User: An arginine reaches out from a strand of this bacterial histidine kinase, flanked by helices and an acidic loop, and a nanobody is modelled against that site. The sequences, possibly just one domain in the kinase's case, are these.

Target: MGKIALAEAEKATDAAHKHAQAEAEKSDQLSKTLGISDEEVMKSAAALVEQAVRAGLTEVQVYRFPNTLCTDHGRAINQQEPGWEDTLTGVPKQLYQFWHKSLRPRGYKLRAQIVDFPGGLPGDVSMTLKWG

Starting nanobody: QVQLQESGGGLVQAGGSLRLSCAASGSISSAEYVDWDRQAPGKQRELVATIYSDGYLNYADSVKGRFTISRDNAKNTVYLQMNSLKPEDTAVYYCNATYRQSPVFTISYWGQGTQVTVSS

Predicted starting complex, target first:
């Protein structure tokens, strides 16, 4: 019984690691896309906000990512510490930078939260755009 | 634009099983991930299970070992098999599918929910 439970735990850990690696690689590749301009990102933000407003919402989740894209694995976000934005890498970092430059002056708020706690530890992070 | 419709909810005795279905009007295989969430009266919505496009599965600790999320791409449907049900599993269950809209944003679509009631 202990050997089967240990083997299953190791398999689950391996799967989580492979998933986190795949997400990190995807984020890195997306970040390197030369075709991403502030104009295209603004168009995409406007469309997403418009759809949410039509649905009667005042906020919308715009990205969810594994905490391995944070240099501290989500600790600062989880503790709501000032400077949490400095822990972001990859696409989450570009999303934050775009928000700060282009959406914050227009009155939008950006929130980052831990969305689950597998085994009692911080899991994935969500970023939510809010206007209400 | 993707529409989601949950089904399979109902009344079941503790220890019983139910299988929920989430049928999508668009390609479910192109979603970044699909979640099952639940909300009991007076409580906050809780993430229950996730299936990612790469096949990775994640579960809330409260349901791990009892619930299984799966996907049938040919039927454009995601399932939640719920075994060993407990009264505390009583809630409205929602599916939501999240798609990449651009390199930096995703967009999510939600179903209307299906009621699961577990009696003791």

How do they meet?

Model: The arginine is the target's Arg64, and it faces the binder's CDR1. CDR2 lies along the target's His19 helix and the acidic loop, while CDR3 reaches between helices and a strand. Numbering is sequential along each chain, not an antibody scheme. All structures and effects on binding here are computed predictions, not measurements. Each design is compared with the reference, the best so far, initially the starting nanobody.

User: Is the Y33V design a poorer binder than the reference?

Model: Yes, it is predicted to be far poorer. The binder's Tyr33, in CDR1, lies against the target's Arg64 and hydrogen-bonds to it and to Gln61. With valine there is no reliable binding pose, perhaps because so short a side chain cannot cover the arginine.

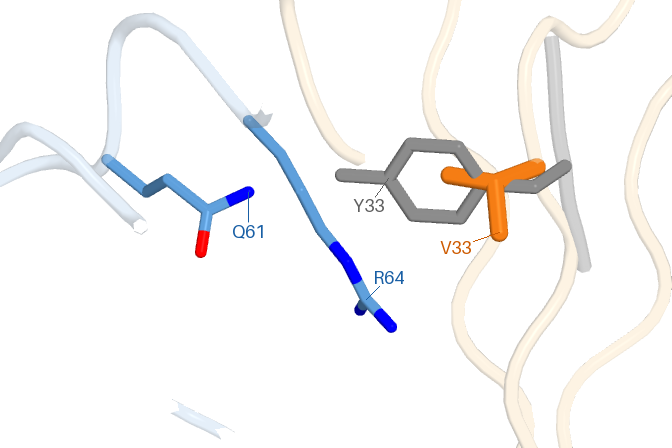
Y33V beside the target's Gln61 and Arg64, with the old side chain gray, the new one orange and target residues blue. The close-ups each come from a single predicted structure, whose polar contacts are dashed; some don't hold up in repeat predictions, and the text doesn't count them.

User: Does Q101H bind better or worse?

Model: Much worse, by prediction. The binder's Gln101, in CDR3, hydrogen-bonds to the target's Ser44 and rests against Ser44 and Leu48. Histidine leaves the docking uncertain, so its rigid ring may fit poorly against this helix.

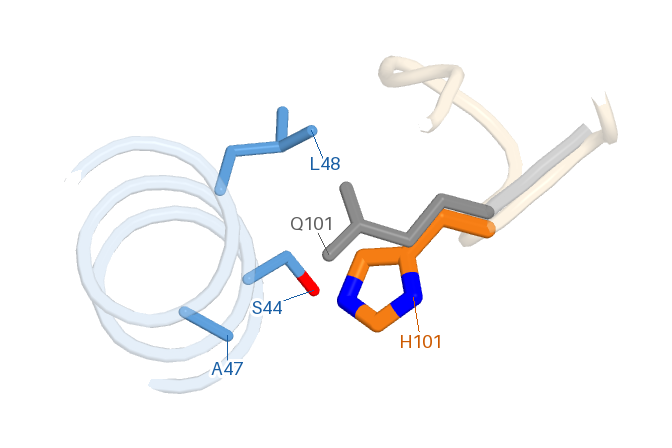
Q101H with the target's Ser44, Ala47 and Leu48.

User: How does D35E stack up against the reference?

Model: Roughly level in predicted binding. Either acid at this CDR1 position forms a salt bridge with the target's Arg64, so the extra length seems tolerated. The binder's Ile107 also picks up the target's Leu48, without evident benefit. Asp35 stays.

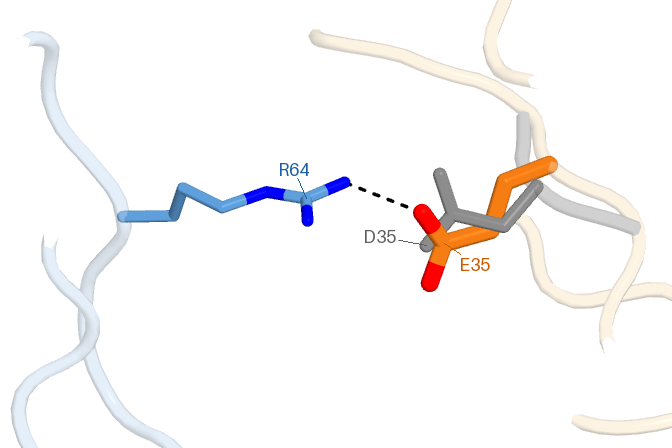
D35E with the target's Arg64.

User: Does binding survive Y52R intact?

Model: No, it is expected to weaken sharply. The binder's Tyr52, in CDR2, leans on the target's His19 and hydrogen-bonds to Asp124. Arginine could in principle pair with that aspartate, yet no convincing complex emerges. Losing the ring may be the cost, or adding positive charge near the target's Arg64.

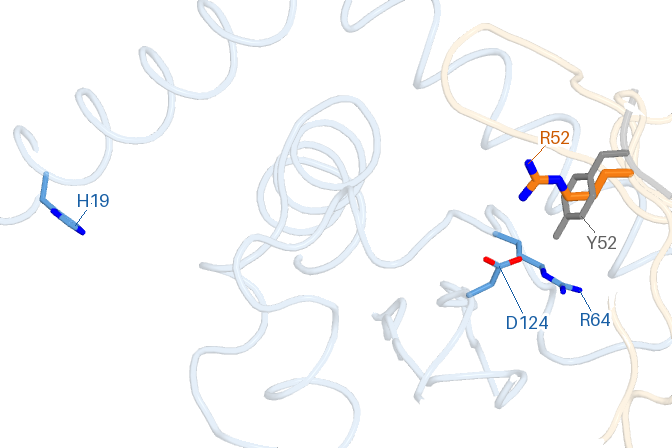
Y52R among the target's His19, Arg64 and Asp124.

User: Does V104I favor binding or disfavor it?

Model: The prediction favors it. In CDR3, the binder's Val104 touches the target's Val41 and Val91. Isoleucine keeps both and adds Leu34, Leu95 and Phe98, suggesting that one more carbon fills this hydrophobic pocket better. Elsewhere, the binder's Ile107 gains the target's Leu48, while Tyr33 loses its hydrogen bond to the target's Arg64. This design becomes the reference.

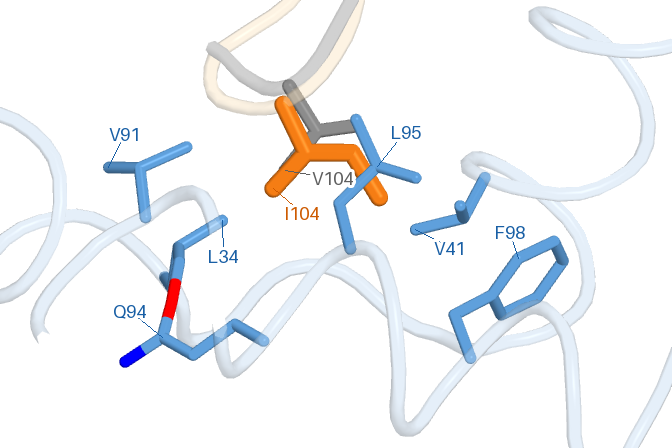
V104I with the target's Leu34, Val41, Val91, Gln94, Leu95 and Phe98.

User: Is R100P expected to keep, gain or lose binding?

Model: It is likely to lose a great deal. The binder's Arg100, in CDR3, lies against the target's Leu30 and Tyr63, and the proline design has no dependable pose. Proline removes a long side chain and restricts the backbone, which may unsettle the loop in this sequence context.

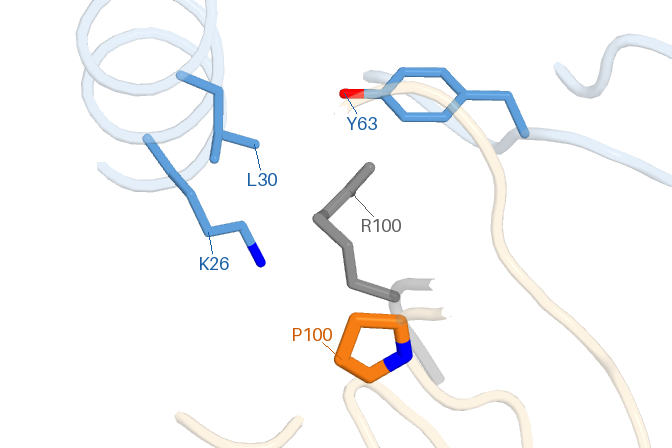
R100P near the target's Lys26, Leu30 and Tyr63.

User: Is Y52K a poorer binder than the reference?

Model: Yes, far poorer in the prediction. As with arginine, the model cannot place the nanobody with confidence. A flexible positive chain seems no substitute for the binder's Tyr52, which offers both a ring to the target's His19 and a hydroxyl to Asp124.

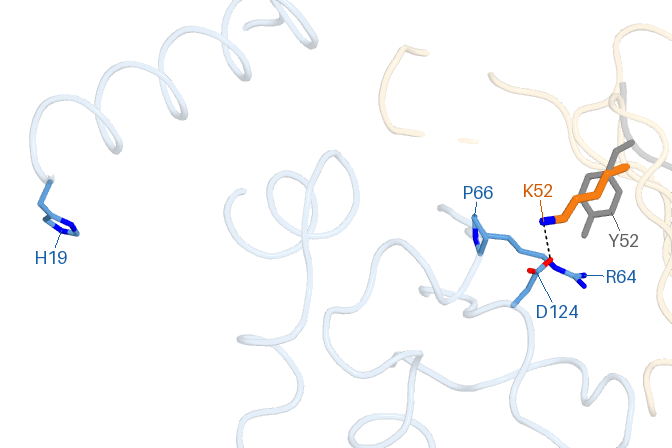
Y52K with the target's His19, Arg64, Pro66 and Asp124.

User: Does D54L+R100P+Q101L bind better or worse?

Model: Better, according to the model, and all three changes enter the reference. In CDR2, the binder's Asp54 hydrogen-bonds to the target's His19, whereas Leu54 only grazes Lys18 and Ala22. In CDR3, Pro100 makes no lasting contact, and Leu101 gives up glutamine's hydrogen bonds but still rests on the target's Ser44 and Leu48. The binder's Pro103 also loses a contact with the target's Leu34.

Leucine may suit that partly hydrophobic helix face, but the contacts do not explain the gain, and no single change can be credited. R100P, so costly alone, is accommodated in this combination.

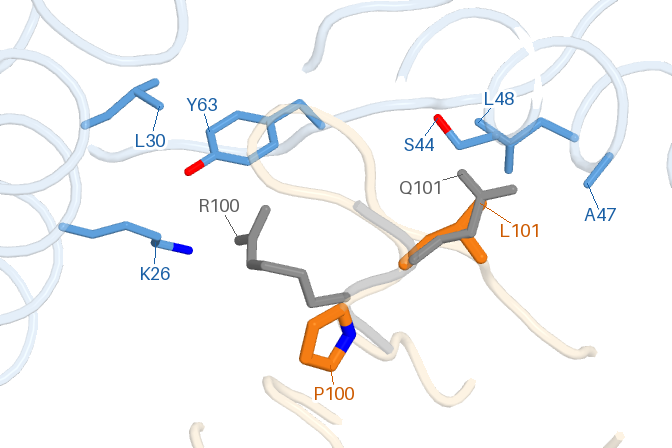
R100P+Q101L with the target's Lys26, Leu30, Ser44, Ala47, Leu48 and Tyr63.

User: How does S53K+L54D+I107Y compare with the reference?

Model: Far behind in predicted binding. Neither serine nor lysine at the binder's position 53, in CDR2, holds a target contact, and Asp54 restores the hydrogen bond to the target's His19. In CDR3, Ile107 sits against the target's Leu48 and Gln51, which tyrosine only brushes, and Ile104 loses the target's Phe98. Looser CDR3 packing is a plausible cause, though the changes are not separated.

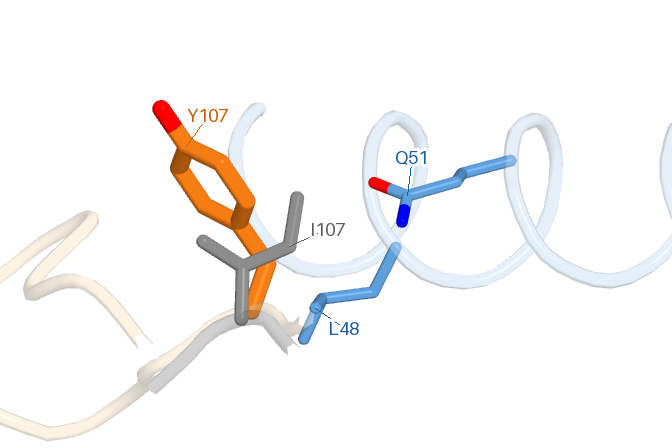
I107Y beside the target's Leu48 and Gln51.

User: Does binding survive Y33W intact?

Model: No, the model has it falling steeply. Tryptophan still lies on the target's Arg64, but tyrosine's hydrogen bond to Gln61 goes, as does one between the binder's Ser108 backbone and the target's Gln51. The larger ring may nudge the nanobody out of place.

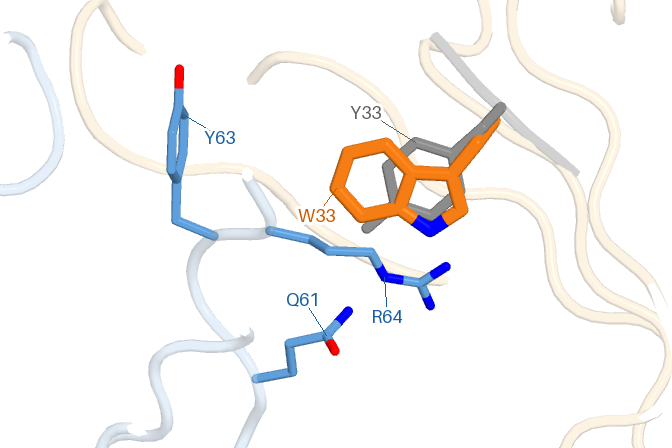
Y33W with the target's Gln61, Tyr63 and Arg64.

User: Does N58K favor binding or disfavor it?

Model: It favors predicted binding. The binder's Asn58, in CDR2, hydrogen-bonds to the target's Asp116. Lysine forms salt bridges with both Asp116 and Asp124, so its reach and charge appear well matched to the acidic loop. Lys58 joins the reference.

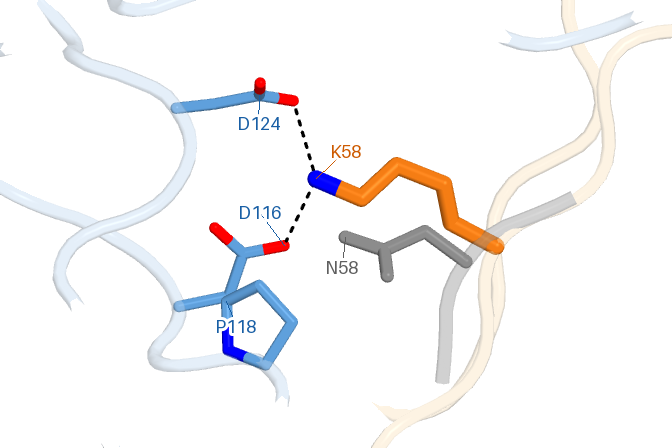
N58K with the target's Asp116, Pro118 and Asp124.

User: Should L54W+S102R+I104V keep, gain or lose binding?

Model: A large loss is expected. The binder's Trp54 engages more than leucine does, lying against the target's Lys18, His19 and Ala22 and hydrogen-bonding to His19. In CDR3, Arg102 bonds to the target's Ser44 through its backbone, replacing serine's hydrogen bond. Val104 touches the target's Ile36 and Leu95, giving up isoleucine's contacts with Val41, Val91 and Phe98.

The binder's Tyr56 and Asp61 also lose contacts with the target's Ala15 and Gly119 respectively, while Glu32 moves away from the target's like-charged Glu23. An emptier pocket may contribute, but any of the three changes could be responsible.

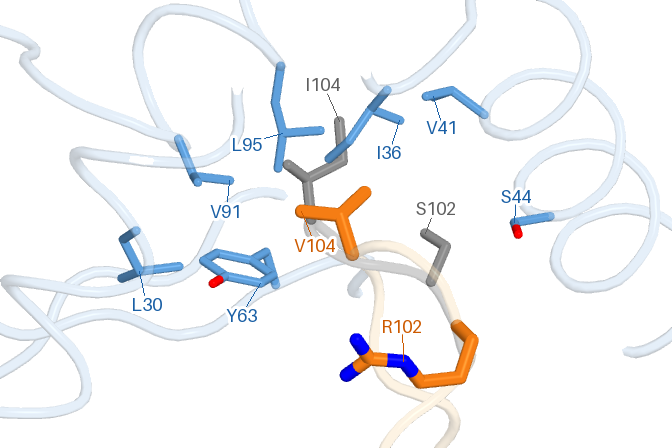
S102R+I104V with the target's Leu30, Ile36, Val41, Ser44, Tyr63, Val91 and Leu95.

User: Is K58D a poorer binder than the reference?

Model: Yes, it is computed to be much poorer, with no trustworthy pose. The binder's Lys58 pairs with the target's Asp116 and Asp124, which would probably repel an aspartate. The order at this position fits that reading: positive, then neutral, then negative.

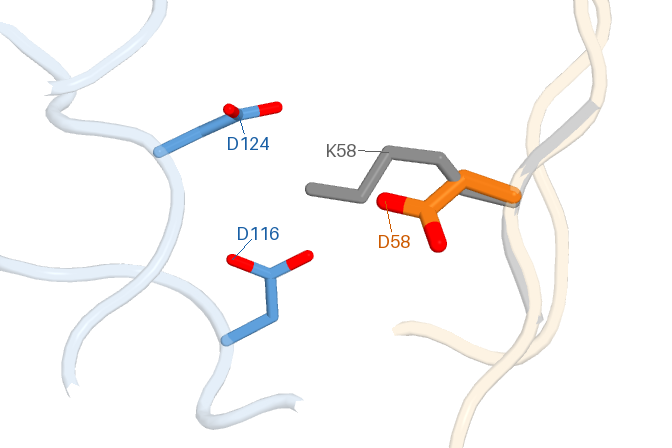
K58D laid onto the reference's pose, with the target's Asp116 and Asp124.

User: Does T50E bind better or worse?

Model: Far worse, the model predicts. The binder's Thr50, in CDR2, only skims the target's Arg64. Glutamate makes a salt bridge with it, but the binder's Lys58 now sits near that same positive charge. In CDR3, Leu101 and Ser102 lose their contacts with the target's Ser44, and Thr106 loses Tyr63. The new pair seems to come at the expense of the wider fit.

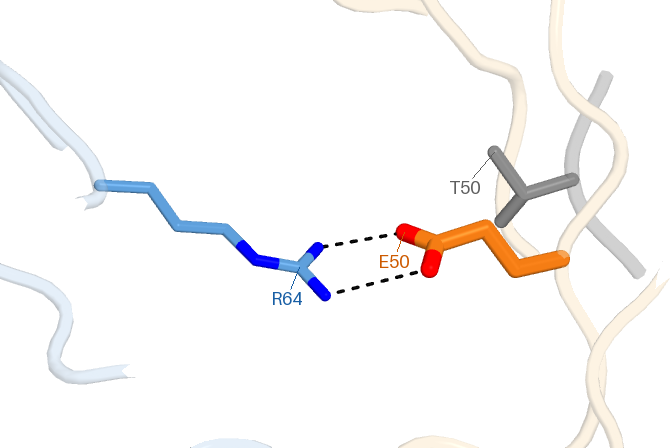
T50E with the target's Arg64.

User: Where does Y33D stand against the reference?

Model: Far behind it in the prediction. No well-defined complex appears, although aspartate complements the charge of the target's Arg64. Like valine, it lacks the ring that the binder's Tyr33 lays on the arginine, and it also lacks the reach of tyrosine's hydrogen bond to the target's Gln61.

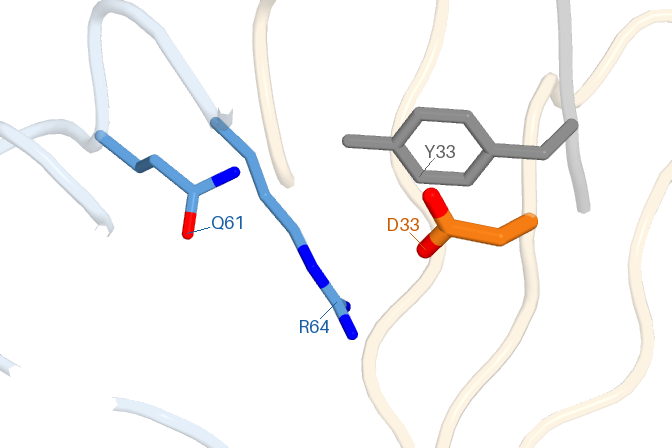
Y33D near the target's Gln61 and Arg64.

User: Does binding survive Y33F intact?

Model: Yes, predicted binding is about the same. Phenylalanine keeps the packing on the target's Arg64 but loses the hydrogen bond to Gln61, and the binder's Asp61 loses its bond to the target's Gly119 backbone. Set beside valine, aspartate and tryptophan, this suggests that a single six-membered ring matters more than the hydroxyl. Tyr33 stays.

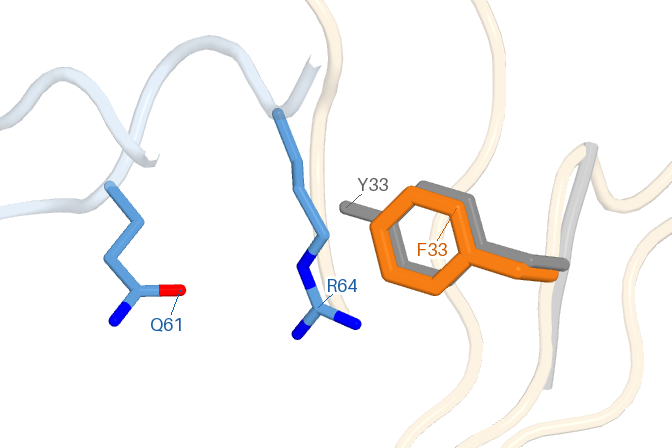
Y33F with the target's Gln61 and Arg64.

User: Which design is best overall?

Model: The one carrying D54L+N58K+R100P+Q101L+V104I. It is predicted to bind far better than the starting nanobody, with a confidently modelled interface.

Its sequence: QVQLQESGGGLVQAGGSLRLSCAASGSISSAEYVDWDRQAPGKQRELVATIYSLGYLKYADSVKGRFTISRDNAKNTVYLQMNSLKPEDTAVYYCNATYPLSPIFTISYWGQGTQVTVSS

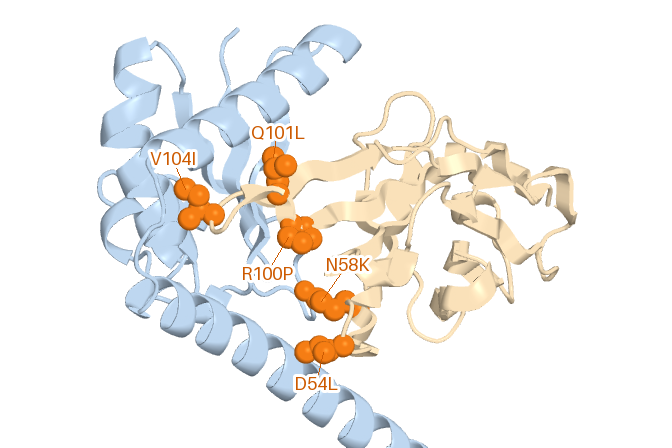
The whole final complex, with the target pale blue, the binder pale orange and side chains that differ from the start as orange spheres.

User: What does this target want from a binder?

Model: Around the target's Arg64, the predictions favor tyrosine or phenylalanine at binder position 33, with aspartate or glutamate at 35. At the acidic loop, they favor Lys58 between the target's Asp116 and Asp124, and Tyr52 spanning the target's His19 and Asp124.

In CDR3 they favor hydrophobic filling, with Ile104 in the pocket lined by the target's Val41, Val91, Leu95 and Phe98. The binder's Phe105 shares that pocket and Thr106 pairs with the target's Val62 backbone, though neither is varied here. The binder's Leu101 and Ile107 cover the target's Leu48, but Leu54, Pro100 and Leu101 are supported only as a set.

The predictions disfavor small side chains or tryptophan at binder position 33, arginine or lysine at 52, glutamate at 50, aspartate at 58, and histidine at 101 or proline at 100 as lone changes. An opposite charge nearby is not enough: they favor a new salt bridge where the surrounding packing is preserved.